# Mutations in a minibinder against a bacterial SET domain protein

The target is a bacterial SET domain-containing protein-lysine N-methyltransferase.

Target sequence: MEVRGTEAKGRGVFACVNFARGEIVEECSVIVIPAEEWQHIEPTVLALYIFNFGPQGEHAAIALGFGSLYNHSYSPNAEYVKSWEERLIRFIALRDIEAGEEITVNYNGSPCDSTPIGFDVKE

Starting binder sequence: MTVEEKLRALAADPKATSRDLMILLQEFRRELKAMGDREAAREYLDRFLRLAEREGFSTRIIRLVVNGP

Predicted structure:
């Protein structure tokens, strides 16, 4: 994978090789931020890169490698699976991904979930 | 107890912690994602955010948790 600029979303993560459907794209170790420390992260840039994580989802995690850099799509080519036991977030190809394609996930967790991220009442 | 009643209780509890809040926010996130009516979910989020603001909680944290992966 590599990081590139995009016109619409800033940076994105792009495949450098082909991935077959069902192939592991990346297994990312995480830095766990305990729920008690959320107020310290919230005002920082790190807040934009966290996953909900933990047995009840109450912690935050920064995924290492490219894990916190994948952009959102409602028609993603990858999904993520969180493992508290392994302290990993695993990215898996939902379909064949060609080299040069941007790798995207649905931030709702389900690849077919069309729920708008943000539940947005923003303008 | 509803999630809104729990939020008021946390606001009134001098011993409540950030962990208590984050656990409650995961319950709220699950409720929002389970709602089939998207307009109702948006209204519920707005109502919860207004309550949170009145009680002195960060609405930015709530948005980050609800909207995050």
């Amino acid at each position: 994978m590599e990081v590139r600029g995009t016109e619409a979303k800033g940076r994105g993560v792009f495949a450098c090789v082909n991935f077959a459907r069902g192939e592991i794209v990346e297994e990312c170790s995480v830095i766990v931020i305990p729920a008690e420390e959320w107020q310290h992260i919230e005002p920082t840039v790190l807040a934009l890169y966290i996953f909900n994580f933990g047995p009840q989802g109450e912690h935050a995690a920064i995924a290492l490698g490219f894990g916190s850099l994948y952009n959102h799509s409602y028609s993603p080519n990858a999904e993520y699976v969180k493992s508290w036991e392994e302290r990993l977030i695993r990215f898996i190809a939902l379909r064949d991904i060609e080299a040069g394609e941007e790798i995207t996930v649905n931030y709702n967790g389900s690849p077919c979930d069309s729920t708008p991220i943000g539940f947005d009442v923003k303008e | 107890m509803t999630v809104e009643e729990k939020l008021r209780a946390l606001a009134a509890d001098p011993k409540a912690t950030s962990r208590d809040l984050m656990i409650l926010l995961q319950e709220f996130r699950r409720e929002l994602k389970a709602m089939g009516d998207r307009e109702a979910a948006r209204e519920y989020l707005d109502r919860f955010l207004r309550l949170a603001e009145r009680e002195g909680f960060s609405t930015r944290i709530i948005r980050l948790v609800v909207n995050g992966p």

All structures and binding outcomes here are computational predictions, not experimental measurements.

## 1. Lys33Gly and Pro69Phe

Given Lys33Gly and Pro69Phe, the variant is expected to bind far more weakly than the template (the best design so far, initially the starting binder). It has no reliably modelled placement. In the template, Lys33 in helix 2 hydrogen-bonds to target Asn108, while the terminal Pro69 rests against target Phe51, Tyr80 and Tyr107 and makes backbone hydrogen bonds to Asn52 and Lys82. Either mutation could be responsible.

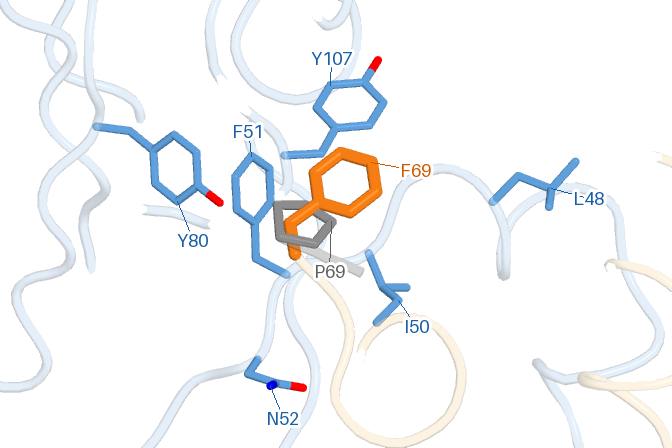
Pro69Phe near target Phe51, Tyr80 and Tyr107, with the old side chain gray, the new one orange and target residues blue. Here and below, any dashes link polar atoms that lie close in one sampled model; the text counts only contacts that most of the models share.

## 2. Arg19Tyr and Gln26His

With Arg19Tyr and Gln26His, both in helix 2, the predicted binding outlook is negative. Tyr19 touches target Glu36 but gives up arginine's salt bridge to Glu58. His26 keeps the hydrogen bond to the target's Gly57 backbone but loses the one to Asn52, as does binder Gly68. Weaker anchoring at Asn52 may contribute.

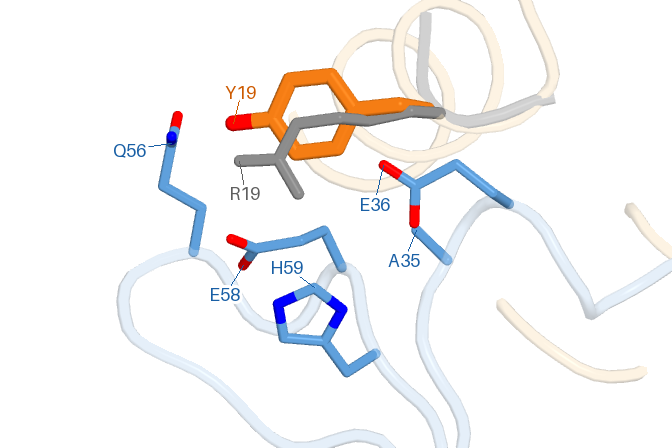
Arg19Tyr beside target Ala35, Glu36 and Glu58.

## 3. Leu32Pro

Predicted affinity for the Leu32Pro variant drops sharply, and its position on the target is uncertain. Leu32 contacts target Phe119 from helix 2. Proline lacks a backbone NH and probably distorts this helix.

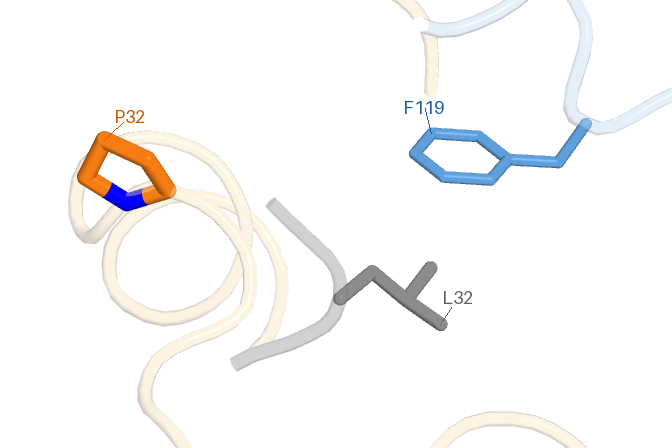
Leu32Pro near target Phe119, with the variant overlaid on the template's pose.

## 4. Arg42His

Arg42His gives a predicted affinity gain and becomes the template. In helix 3, Arg42 only grazes target Phe119, whereas His42 settles against it, and binder Asn67 gains a hydrogen bond to the Phe119 backbone. A compact ring may suit this aromatic neighbour better than a long, charged chain.

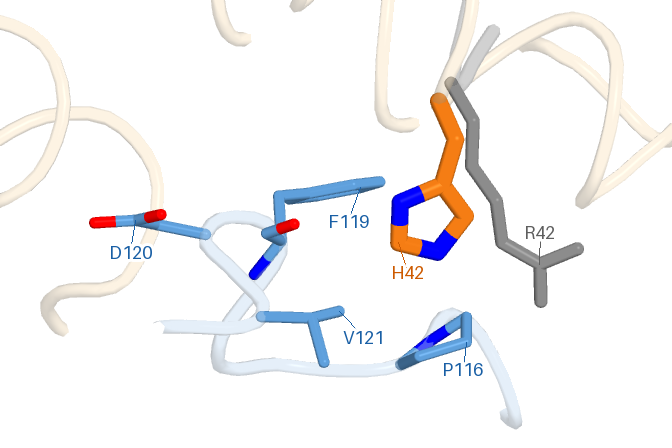
Arg42His beside target Pro116 and Phe119.

## 5. Arg60Lys and Gly68Ala

Following Arg60Lys and Gly68Ala, the modelled complex shows improved binding, and both are carried forward. Lys60 in helix 4 still touches target Glu42, without arginine's salt bridge or hydrogen bond. Ala68 in the tail keeps its backbone bond to target Asn52 and adds contact with Ile50, which binder Leu64 now also reaches. Better burial of Ile50 plausibly helps, although neither mutation is tested alone.

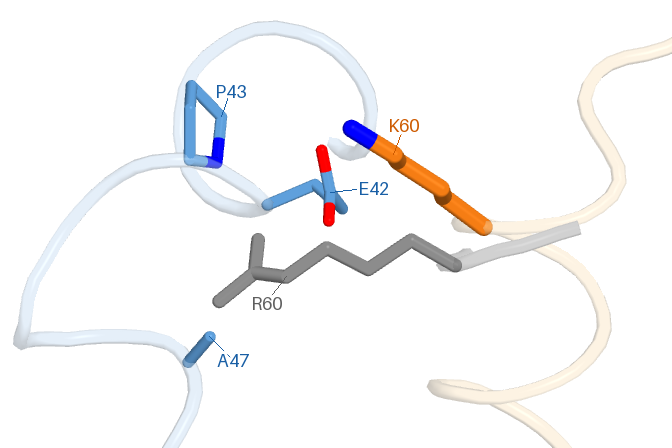
Arg60Lys near target Glu42, Pro43 and Ala47.

## 6. Lys33Thr and Leu45Trp

Predicted binding after Lys33Thr and Leu45Trp is reduced. The shorter Thr33 trades the hydrogen bond to target Asn108 for contact and a backbone bond with Thr115. Trp45 in helix 3 still meets target Phe119, but binder Ala41 no longer does, and Ile61 leaves target Trp38. The bulky indole may disturb the fit.

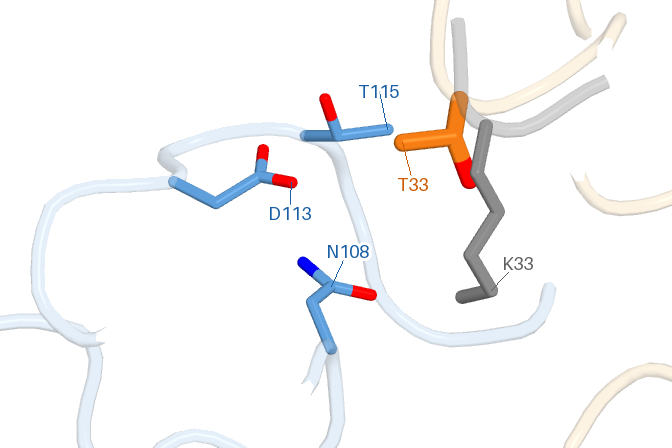
Lys33Thr near target Asn108 and Thr115.

## 7. Ile23Met and Asn67Leu

Given Ile23Met and Asn67Leu, the variant is expected to fall short of the template. Met23 in helix 2 retains contact with target Gln56 and Glu58. Leu67 in helix 4 lies against target Phe119 but cannot form asparagine's hydrogen bonds to the Gly118 and Phe119 backbone. Binder Ala41 and Ile61 also lose contacts, leaving the cause unresolved.

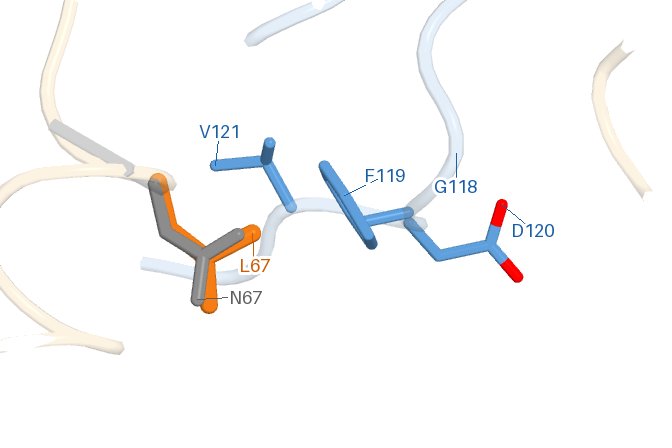
Asn67Leu beside target Gly118 and Phe119.

## 8. Leu64Asp

For Leu64Asp, the predicted binding outlook is strongly negative, and no dependable complex emerges. From helix 4, Leu64 nestles among target Trp38, Glu42, Ala47 and Ile50. Aspartate would likely bury a charge in this largely nonpolar site and repel Glu42.

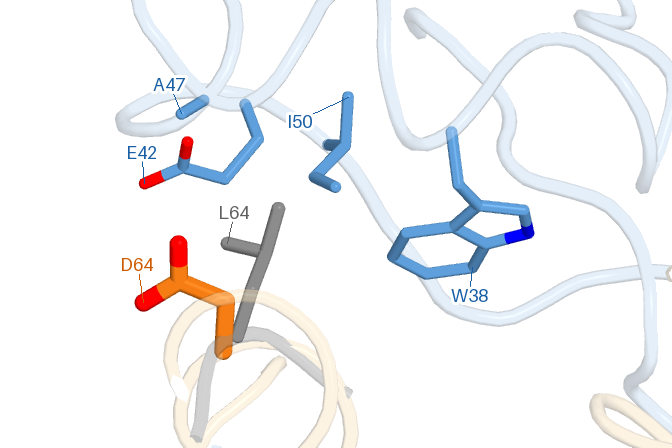
Leu64Asp among target Trp38, Glu42, Ala47 and Ile50, with the variant overlaid on the template's pose.

## 9. Arg38Lys and Ile61His

Predicted affinity for the Arg38Lys and Ile61His variant goes down. Lys38 in helix 3 preserves contact with target Pro116. His61 in helix 4 keeps target Trp38 and Glu42 but loses Gln39, and binder Leu64 separates from target Ile50. New hydrogen bonds to Glu42, from binder Ser58 and the His61 backbone, apparently fail to compensate.

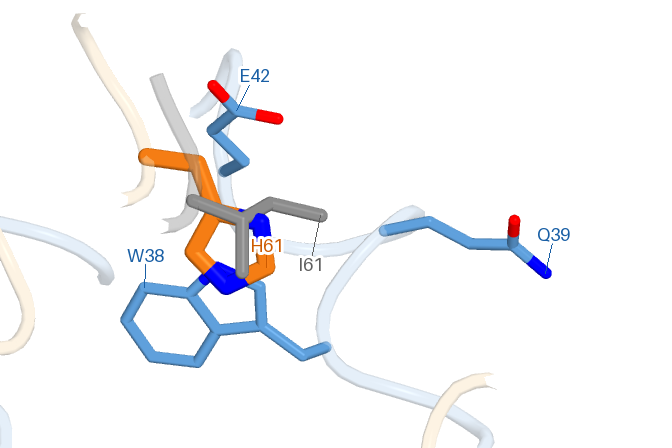
Ile61His beside target Trp38, Gln39 and Glu42.

## 10. Met22Thr and Arg63Ser

Met22Thr with Arg63Ser gives a predicted affinity loss. Thr22 in helix 2 stays against target Trp38 and Glu58, hydrogen-bonding to the latter's backbone, but no longer reaches Ala35. In helix 4, Ser63 loses arginine's salt bridge to target Asp120 and finds no lasting partner. Either shortened side chain could account for the decline.

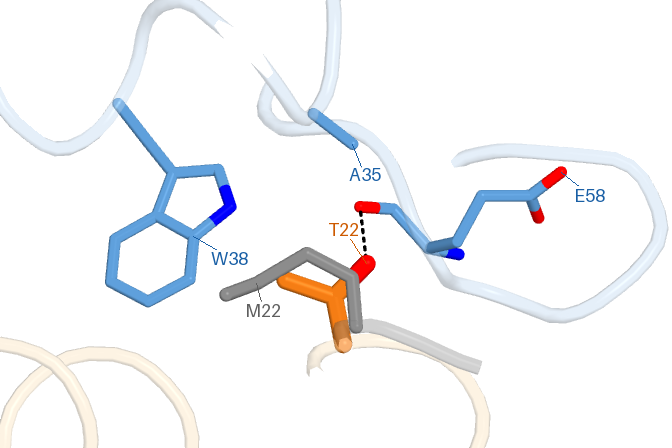
Met22Thr near target Ala35, Trp38 and Glu58.

## 11. Leu64Phe and Ala68Gly

Following Leu64Phe and Ala68Gly, the modelled complex shows impaired binding. Phe64 keeps target Trp38 and Ala47 and gains Leu48, but leaves Glu42 and Ile50. Gly68 retains its backbone bond to target Asn52 but has no methyl group to offer Ile50. Both positions thus release Ile50, again suggesting that covering it matters.

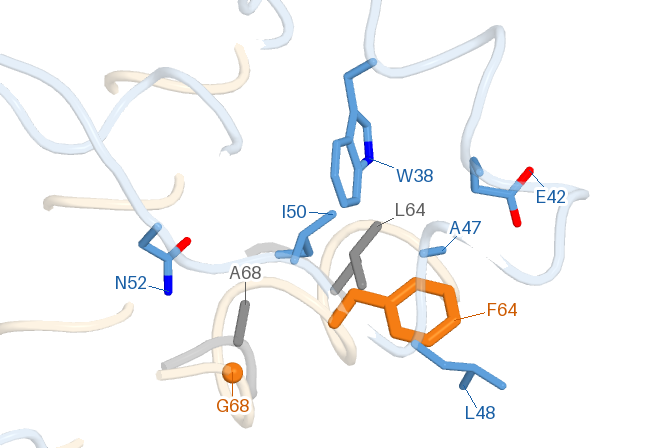
Leu64Phe and Ala68Gly near target Trp38, Ala47, Leu48 and Ile50.

## 12. Asn67Met

Predicted binding after Asn67Met is about unchanged, and the template stays. Met67 merely brushes target Ile117 and Val121, and the hydrogen bonds to the Gly118 and Phe119 backbone disappear. Those bonds therefore seem dispensable.

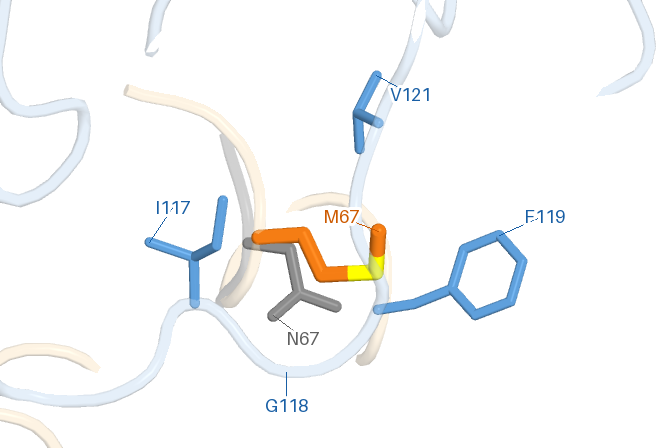
Asn67Met near target Ile117, Gly118, Phe119 and Val121.

## 13. Leu45Tyr

Given Leu45Tyr, the variant is expected to bind less well than the template. Tyrosine touches target Phe119 just as leucine does, so the contacts do not explain the decline. Its larger, more polar ring may fit less comfortably.

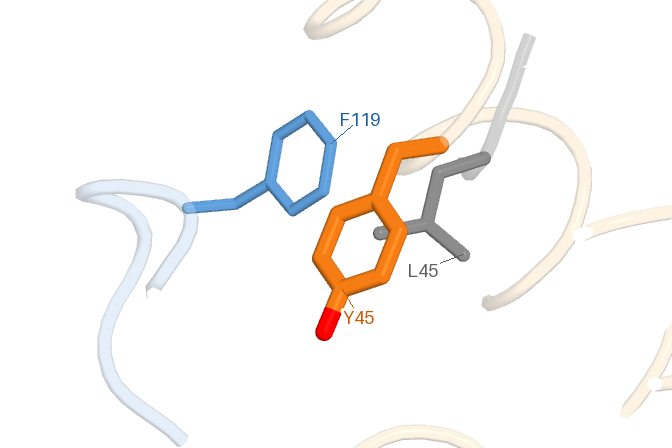
Leu45Tyr beside target Phe119.

## 14. Arg19Thr

For Arg19Thr, the predicted binding outlook is roughly neutral, and the mutation is not retained. Thr19 exchanges contact with target Ala35 and the Glu58 salt bridge for a hydrogen bond to Glu36. This acidic patch appears to accept either polar partner.

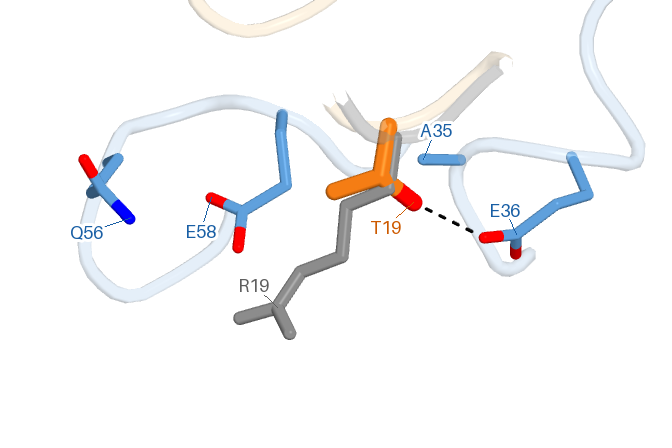
Arg19Thr near target Ala35, Glu36 and Glu58.

## 15. Ser18Pro and Asn67Ile

Predicted affinity for the Ser18Pro and Asn67Ile variant goes up, making it the template. Pro18 keeps contact with target Glu36 and may stiffen the start of helix 2, where proline is generally well tolerated. Ile67 replaces asparagine's hydrogen bonds with nonpolar contact to target Phe119, while binder Leu32, Ala41 and His42 lose touch with that residue. The contacts do not clearly explain the gain, and neither mutation can be credited alone.

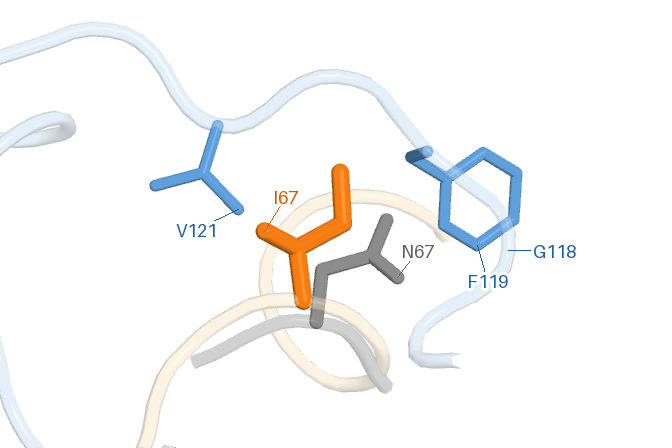
Asn67Ile beside target Gly118, Phe119 and Val121.

## 16. Gln26Met

Gln26Met gives a predicted affinity loss. Met26 still lies against target Asn52 and Gly57 but lacks the amide that hydrogen-bonds to both, and binder Pro69 also loses a backbone bond to Asn52. Together with the His26 variant, this suggests that the site needs glutamine's particular bonding geometry.

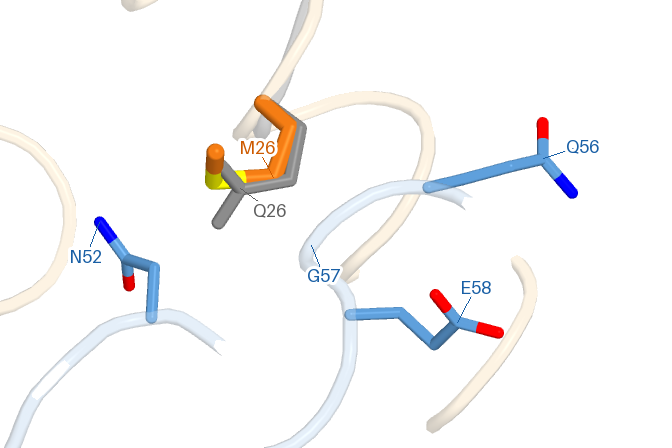
Gln26Met beside target Asn52 and Gly57.

## 17. Arg29Lys and Leu45Phe

Following Arg29Lys and Leu45Phe, the modelled complex shows weaker binding. In helix 2, Arg29 skims target Asn52 and Tyr107, and Lys29 only Asn52. Phe45 maintains contact with target Phe119, but binder Gln26 sits less closely against Asn52, and Ile61 leaves target Trp38. Every variant with an aromatic residue at position 45 fares worse, although only tyrosine is tested alone.

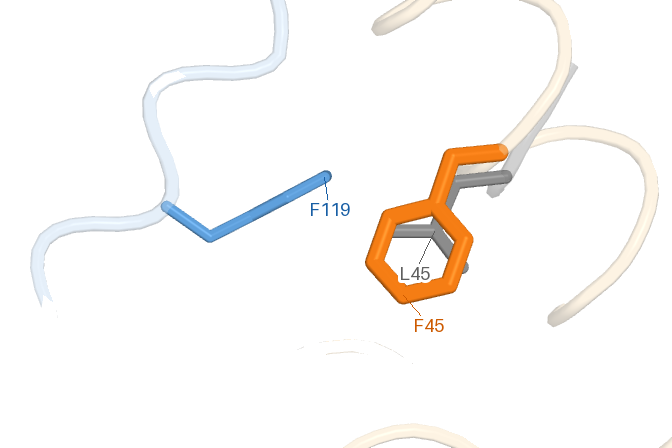
Leu45Phe beside target Phe119.

## What the predictions favor

The best design is variant 15, which carries Ser18Pro, Arg42His, Arg60Lys, Asn67Ile and Gly68Ala. It has a confidently modelled interface and is predicted to bind far better than the starting binder.

Final binder sequence: MTVEEKLRALAADPKATPRDLMILLQEFRRELKAMGDREAAHEYLDRFLRLAEREGFSTKIIRLVVIAP

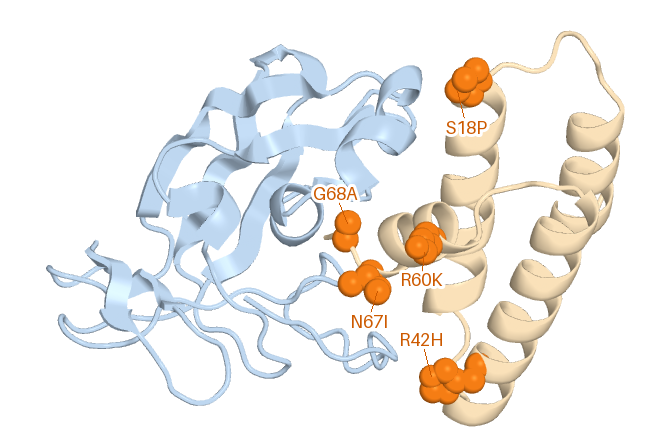
The final complex, with the target pale blue, the binder pale orange and side chains that differ from the start as orange spheres.

The predictions favor nonpolar cover for the target surface around Trp38, Ala47 and Ile50, supplied by binder Met22, Ile61, Leu64, Val65 and Ala68. Target Phe119 is met by aliphatic side chains at binder positions 45, 66 and 67. Histidine is preferred to arginine at nearby position 42, although its direct contact does not persist.

Target Asn52 appears to be the main polar anchor, served by the amide of binder Gln26 and the backbone of Val65, Ala68 and Pro69. Pro69 also fits against the target's aromatic cluster, and Lys33 bonds to target Asn108, though neither is tested alone. Salt bridges from binder positions 19 and 60 seem optional.

The models disfavor a negative charge at binder position 64, proline within helix 2 at position 32, aromatic bulk at position 45 and loss of the amide at position 26.